# A minibinder for the strand edge and helices of a COQ10 START domain protein

The surface covered by this binder consisted of an exposed β-strand edge and the helical stretch beside it, on a coenzyme Q-binding COQ10 START domain-containing protein from Rhodospirillales. The 73-residue minibinder laid its own second strand along that edge and set its second helix against the helical stretch. All structures and outcomes here came from computer predictions of the interface, and none was confirmed by experiment.

Target sequence: MFDLVADVQRYPEFLPTWQAVRVRNTKDDGYDTDQVVRLGPVRHTFTTHTQLSAPNAIRVQSSQAPFRQFELLWTFDVADDGGCLITLDVTFELRSRALSALGMLLSRDSVDRMITAFEDRAHRMYGPPANTSHDC

Starting binder sequence: SPEAERELQAGIARARAAFAEAAKDMGAAEAQRQLEIVIRHLRQGATVEVYKDDDGEWWALPSLNIGPDDLNQ

Predicted starting complex, target first:
């Protein structure tokens, strides 16, 4: 799972919200991403900075409009049964008038669907049950 | 849970107070629309802070934690 979430260039292949992704300034521990996301009929562009702490954590941050602050933390742990436990923490700050356009993007329902799509992608690429690898 | 319900109602009360004040700046209809969005996030388990900055602009700060147990629902 860590590798799938970190490979943002592949997001448009299986995450319909992501229309386009460009990665810049790639280093061992991170990269910058320019992305176009679609929220209903509207497209938004924004840039994020990603810090990679393989294999356990991915931190994504932005201070560009529409956000004054955006932070997303992915955490990956191996479960007792060898499966992958995923935790997502999201915090963002935006002008309150932007809530109608953007607040729905980071709702629990939207995040749940995104994580299900990652799990489905992993199953298609590695087959069930992939929990015997240690590639959480 | 009783703890989660108490936190939800406290969050709703804070949001109502903030948007009652915000209605003076943005109008009652717009404040009500934004309040409804905030309440939806609160009911989904987020926390949301709403405040006015020193320049007179209104901001929202949602936070959400989604764990493994939530993903298998």
């Amino acid at each position: 799972m860590f590798d799938l979430v970190a490979d943002v260039q592949r997001y448009p292949e299986f995450l319909p919200t992501w229309q386009a992704v460009r990665v810049r300034n790639t280093k061992d521990d991170g990269y910058d991403t320019d992305q176009v996301v679609r929220l209903g009929p509207v497209r938004h562009t924004f840039t994020t900075h990603t810090q990679l702490s393989a294999p356990n954590a991915i931190r994504v941050q932005s201070s560009q409009a529409p956000f004054r602050q955006f932070e997303l933390l992915w955490t990956f742990d191996v479960a007792d049964d060898g499966g992958c436990l995923i935790t997502l923490d999201v915090t963002f700050e935006l002008r309150s008038r932007a809530l109608s356009a953007l607040g729905m993007l980071l709702s629990r329902d939207s995040v749940d669907r995104m994580i299900t799509a990652f799990e489905d992608r992993a199953h298609r690429m590695y087959g069930p049950p992939a929990n015997t690898s240690h590639d959480c | 849970s009783p703890e989660a319900e108490r936190e939800l109602q406290a969050g709703i009360a804070r949001a109502r107070a903030a948007f009652a004040e915000a209605a003076k700046d943005m109008g009652a209809a717009e404040a009500q629309r934004q309040l409804e969005i905030v309440i939806r996030h609160l009911r989904q388990g987020a926390t949301v802070e709403v405040y006015k900055d020193d320049d007179g602009e209104w901001w929202a700060l949602p936070s959400l934690n989604i764990g493994p147990d939530d993903l298998n629902q």

In the starting model, backbone hydrogen bonds joined binder residues 58, 60, 62, 64 and 66 to target Ser96, Leu94, Phe92, Val90 and Leu88, respectively. Each trial made one change to the parent sequence, meaning the best design so far, and was ranked against it.

## Along the paired strand

Trial 1 made the change Glu57Tyr near the beginning of the binder's second strand, where the glutamate lay against target Arg95 and formed a salt bridge with it. The variant ranked far lower, and the prediction could not place it reliably on the target. Tyrosine has no negative charge to offer arginine, which may explain the drop.

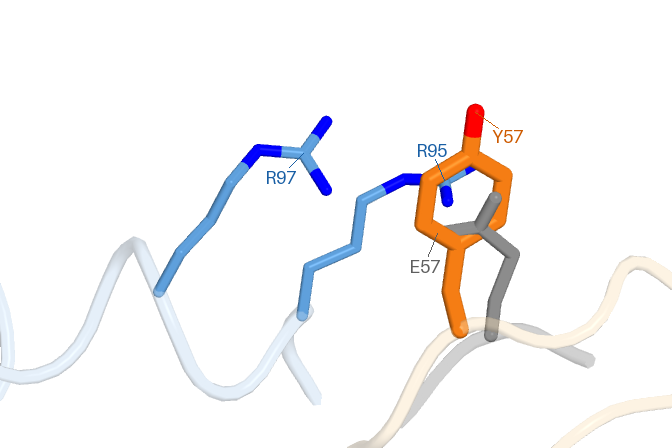
Glu57Tyr overlaid on the parent's pose near target Arg95 and Arg97, with the old side chain gray, the new one orange and target residues blue. Each close-up shows one of several predicted models, with close polar atoms joined by dashes; the discussion ignores those that don't recur across predictions.

Trial 2 tested Asn65Glu farther along the strand. The asparagine touched and hydrogen-bonded to target Asp89, while its backbone bonded to target Arg108. This design ranked far below the parent sequence and had no dependable pose. Replacing a neutral hydrogen-bond donor with an acid probably set up repulsion with Asp89.

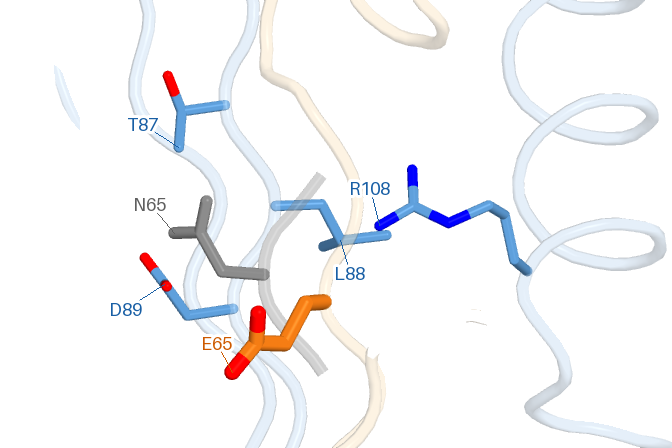
Asn65Glu overlaid on the parent's pose, with target Thr87, Leu88, Asp89 and Arg108.

Gly67Ala, in trial 3, altered the loop just beyond the strand, where the glycine only grazed target Ile86 and Thr87. The ranking fell sharply, and the arrangement of the complex became uncertain. Such light contacts explained little, but glycine can adopt backbone angles that strain other residues, and the loop may have needed that freedom.

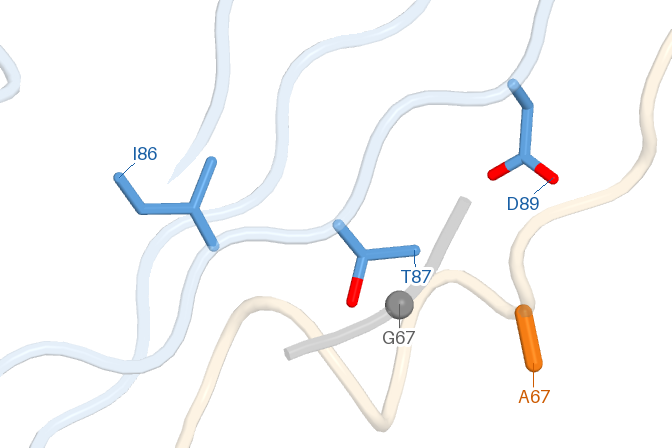
Gly67Ala overlaid on the parent's pose, beside target Ile86, Thr87 and Asp89.

In trial 4 the change was Trp58Thr, at a strand residue that met the target only through a backbone hydrogen bond with Ser96. It ranked much lower, with no trustworthy docking. Threonine could make the same backbone bond, so the contacts did not account for the result.

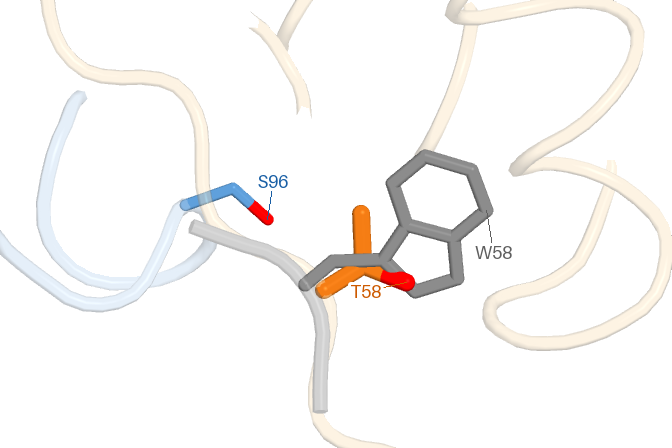
Trp58Thr overlaid on the parent's pose, next to target Ser96.

Trial 5 introduced Ser63Tyr in the middle of the strand, where the serine hydrogen-bonded to target Thr91. This variant also ranked far lower and could not be positioned with confidence. Tyrosine retains a hydroxyl but carries it at the end of a large ring, probably too far out to reproduce the short link between the strands.

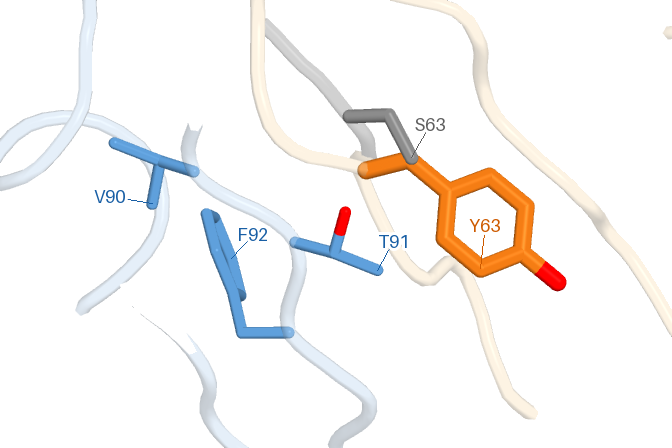
Ser63Tyr overlaid on the parent's pose, along target Val90, Thr91 and Phe92.

Trial 6 made Ile66Thr at the strand's end. The isoleucine paired its backbone with target Leu88 and rested its side chain against target Arg108 and Val111. A far lower ranking followed, without a reliable model of the complex. Threonine branches like isoleucine but is smaller and polar, so it probably filled this partly nonpolar site poorly.

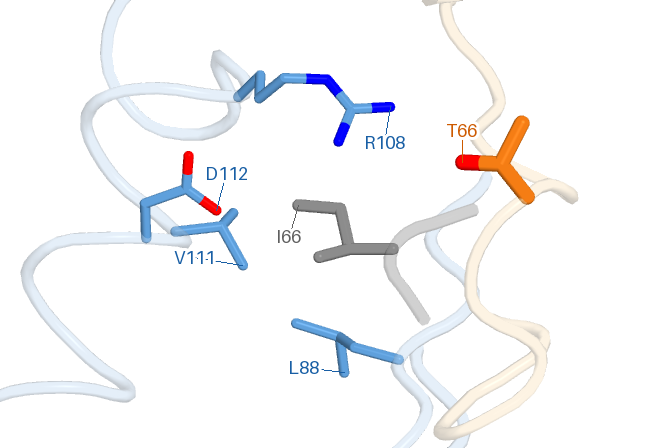
Ile66Thr overlaid on the parent's pose, among target Leu88, Arg108, Val111 and Asp112.

Trial 7 returned to the residue whose backbone bonded to target Ser96, with Trp58Glu. The design ranked far lower, and its placement was unresolved. Since a neutral and an acidic replacement both fared badly, loss of the tryptophan was the likelier cause. Its ring may have supported the binder's own fold, although the target contacts could not show this.

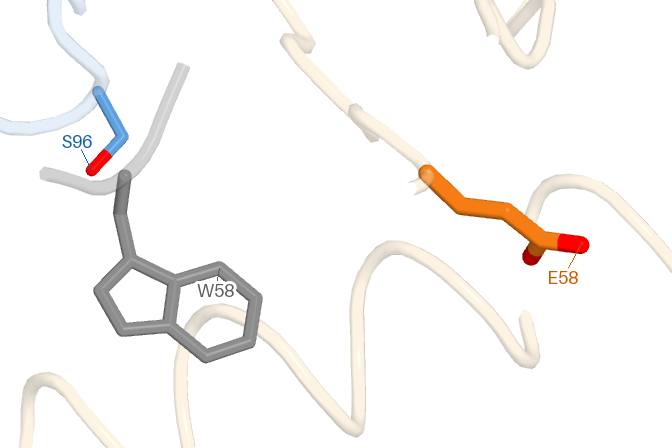
Trp58Glu overlaid on the parent's pose, next to target Ser96.

Glu57Arg, in trial 8, reversed the charge of the residue paired with target Arg95. It ranked far beneath the parent sequence and yielded no credible pose. Like tyrosine, arginine removed the acidic half of the salt bridge, and it presumably added repulsion as well.

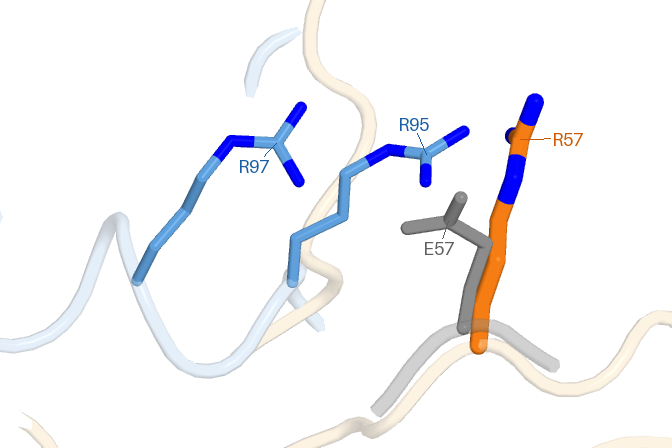
Glu57Arg overlaid on the parent's pose, near target Arg95 and Arg97.

Trial 9 tried Ile66Leu, replacing the side chain that lay against target Arg108 and Val111 with its isomer. The variant ranked lower, and its pose was again uncertain. The drop was smaller than with threonine, suggesting that nonpolar bulk mattered but that isoleucine's shape, well suited to strands, mattered too. None of these changes was kept.

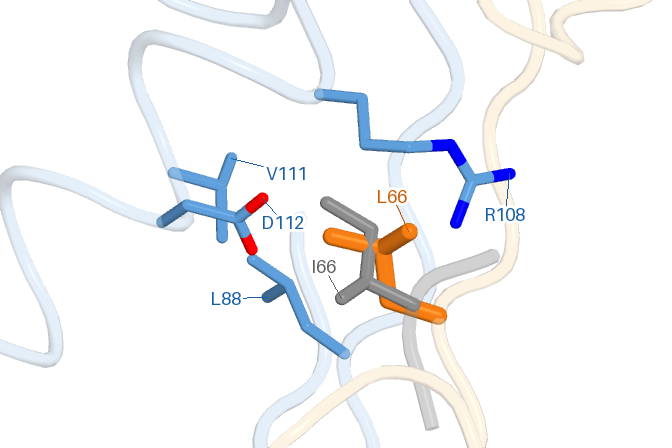
Ile66Leu with target Leu88, Arg108, Val111 and Asp112.

## The second helix and the loop beyond the strand

Trial 10 made Val38Ile in the binder's second helix, where the valine made only glancing contact with target Leu99. It ranked lower than the parent sequence, with no well-defined placement. The extra carbon may have crowded the helix's packing, but the faint original contact offered no clear explanation.

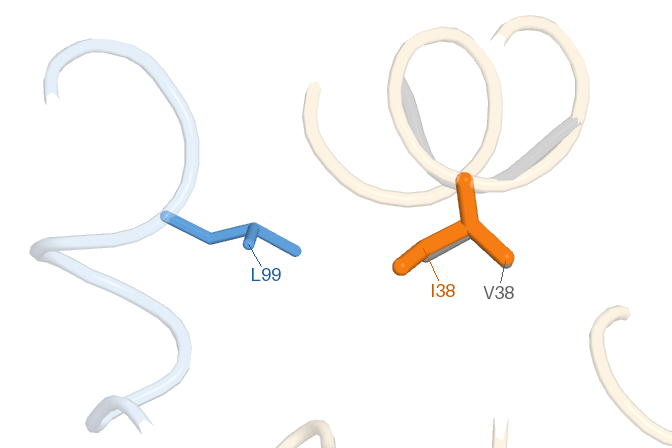
Val38Ile beside target Leu99.

One helical turn away, trial 11 tested His41Phe. The histidine lay against Gly103 and Ser107 in the target's helical stretch. This design ranked higher and became the parent sequence. The phenylalanine kept the contact with Gly103 and reached target Phe92, though it no longer packed against Ser107. Elsewhere, binder Glu57 stopped packing against target Arg95. Glycine leaves room on a helix surface, and a nonpolar ring probably suited the space between it and Phe92 better than polar histidine did.

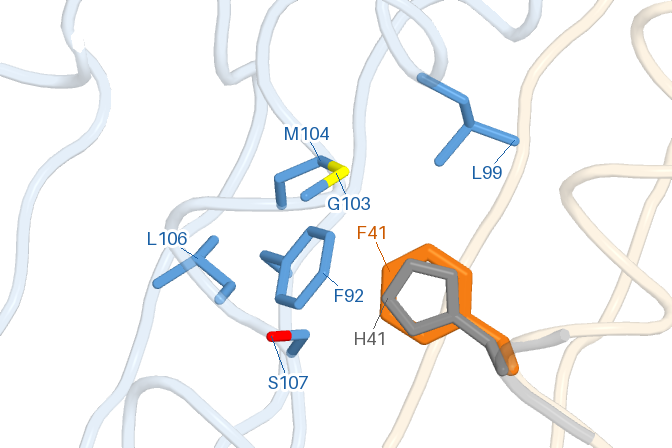
His41Phe among target Phe92, Leu99, Gly103, Met104, Leu106 and Ser107.

Trial 12 added Val38Pro to this new parent sequence, at the helical position that had just brushed target Leu99. The result ranked far lower and lacked a convincing pose. Proline cannot donate the backbone hydrogen bond that a helix needs, so it probably distorted the segment carrying Phe41.

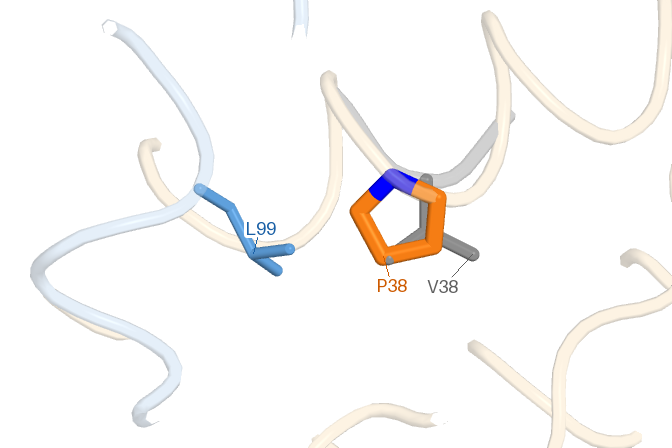
Val38Pro beside target Leu99.

In trial 13, Gly67Asp replaced the loop glycine that lay lightly against target Ile86 and Thr87. The variant ranked lower, and the prediction left its position in doubt. Both alanine and aspartate had now lost ground here, consistent with a loop that preferred no side chain. Gly67 and Val38 were retained.

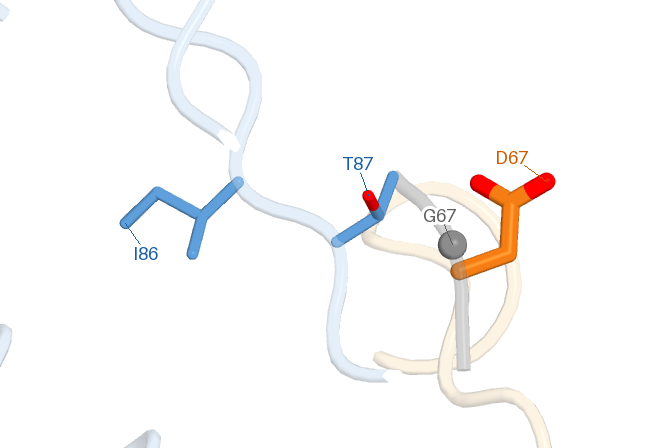
Gly67Asp near target Ile86 and Thr87.

## The middle of the strand and the third helix

Trial 14 made Leu61Lys in the paired strand, where the leucine touched target Thr91, Phe92 and Glu93. It ranked higher, and Lys61 was carried forward alongside Phe41. The lysine still lay against Thr91 and Glu93 but lost contact with Phe92. Its hydrocarbon stem could preserve some packing while its positive tip plausibly complemented Glu93, although no salt bridge appeared in the model.

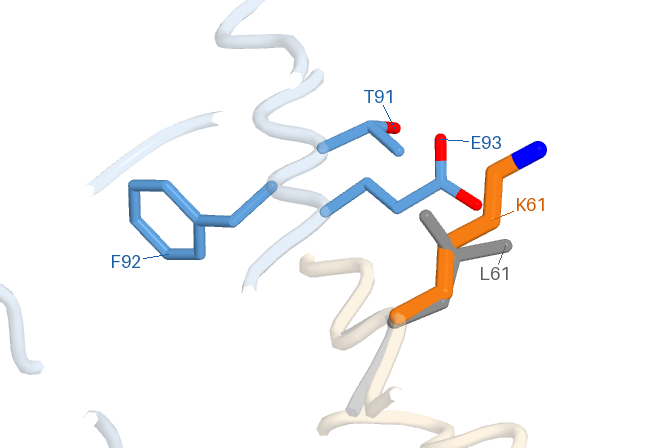
Leu61Lys across from target Thr91, Phe92 and Glu93.

Trial 15 tested Leu71Glu in the binder's third helix, where the leucine sat against target Ile86 and Ile115. The ranking was essentially unchanged. The glutamate made no consistent contact with the target, which suggested that this outlying hydrophobic contact contributed little. The change was not adopted.

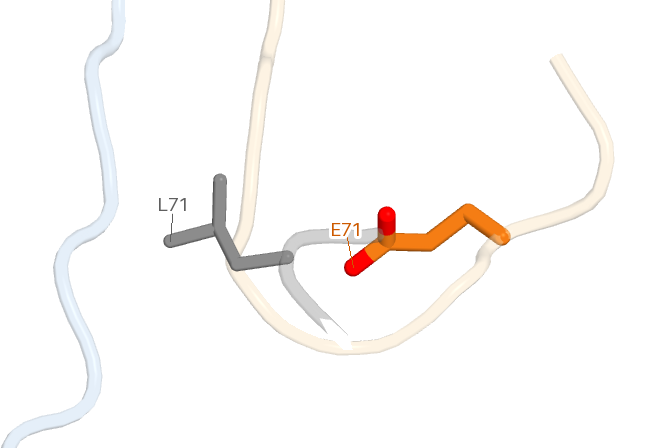
Leu71Glu with the parent binder overlaid on the new pose and no target residue near enough to be drawn.

Leu71Lys, in trial 16, put the opposite charge in place of the same leucine beside target Ile86 and Ile115. It ranked about level with the parent sequence. The lysine only skimmed target Arg108, and the backbone of binder Asp70 gained a hydrogen bond to that arginine. The position thus appeared to tolerate either charge without benefit, and Leu71 stayed.

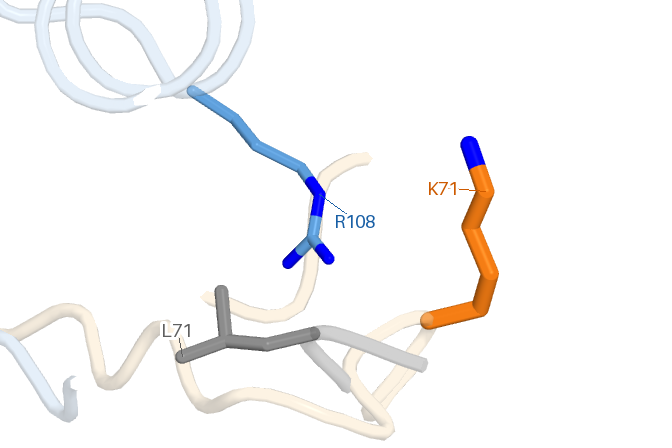
Leu71Lys near target Arg108, with the parent binder overlaid on the new pose.

Trial 17 made Leu64Tyr in the paired strand. In the parent sequence, this leucine's only steady contact was its backbone hydrogen bond with target Val90. The variant ranked far higher and was kept. Tyrosine preserved that bond, packed against target Val90, Arg108 and Val111, and hydrogen-bonded to the backbone of target Leu106. Binder Phe41 also gained contacts with target Leu106 and Ser107, and binder Gln44 bonded to the backbone of target Asp109. The ring probably filled a gap between the target's strand and helices, with its hydroxyl anchoring the far end.

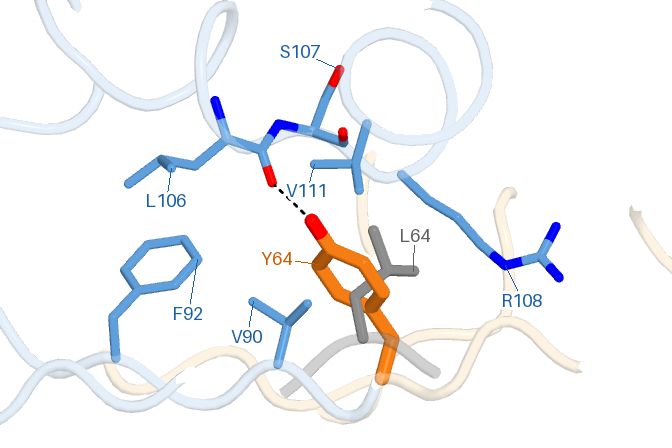
Leu64Tyr among target Val90, Phe92, Leu106, Ser107, Arg108 and Val111.

## The interface as a whole

The best design combined His41Phe, Leu61Lys and Leu64Tyr. It ranked far higher than the starting binder, and its interface was predicted with confidence.

Final binder sequence: SPEAERELQAGIARARAAFAEAAKDMGAAEAQRQLEIVIRFLRQGATVEVYKDDDGEWWAKPSYNIGPDDLNQ

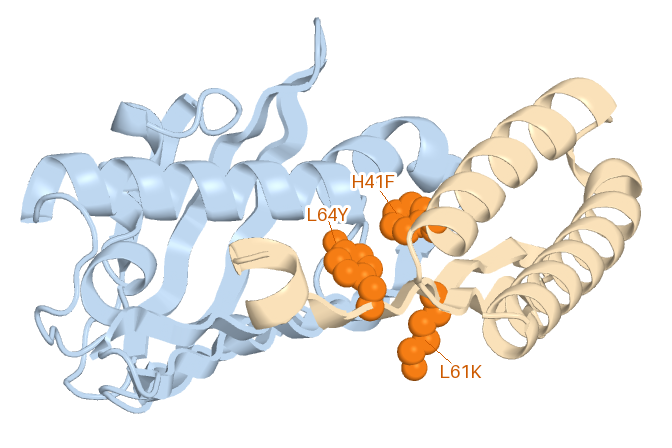
The final complex, with the target pale blue, the binder pale orange and the side chains that differ from the start as orange spheres.

The predictions favored a binder that continued the target's sheet from Leu88 to Ser96 and filled the space between that strand and the neighboring helices. That space suited phenylalanine at binder position 41, against target Phe92 and Gly103, and tyrosine at 64, offering both a ring and a hydrogen bond. Isoleucine was preferred at 66, near target Val111.

On the strand's more polar face, the predictions favored serine at 63 opposite target Thr91, asparagine at 65 opposite Asp89, and lysine at 61, which lay beside Glu93 and hydrogen-bonded to target Gln69 in the final model. Binder Gln34, Ile37, Gln44, Tyr51, Asp53 and Trp59 also made contacts but were never varied.

The models argued against a bulky ring at 63, an acid at 65, threonine or leucine at 66, and the replacements tried for binder Val38, Trp58 and Gly67, even though those three had little or no side-chain contact with the target. Glutamate was preferred at 57 in the starting design, although its salt bridge was absent from the final model. Position 71 accepted leucine or either charge, with no predicted gain from changing it.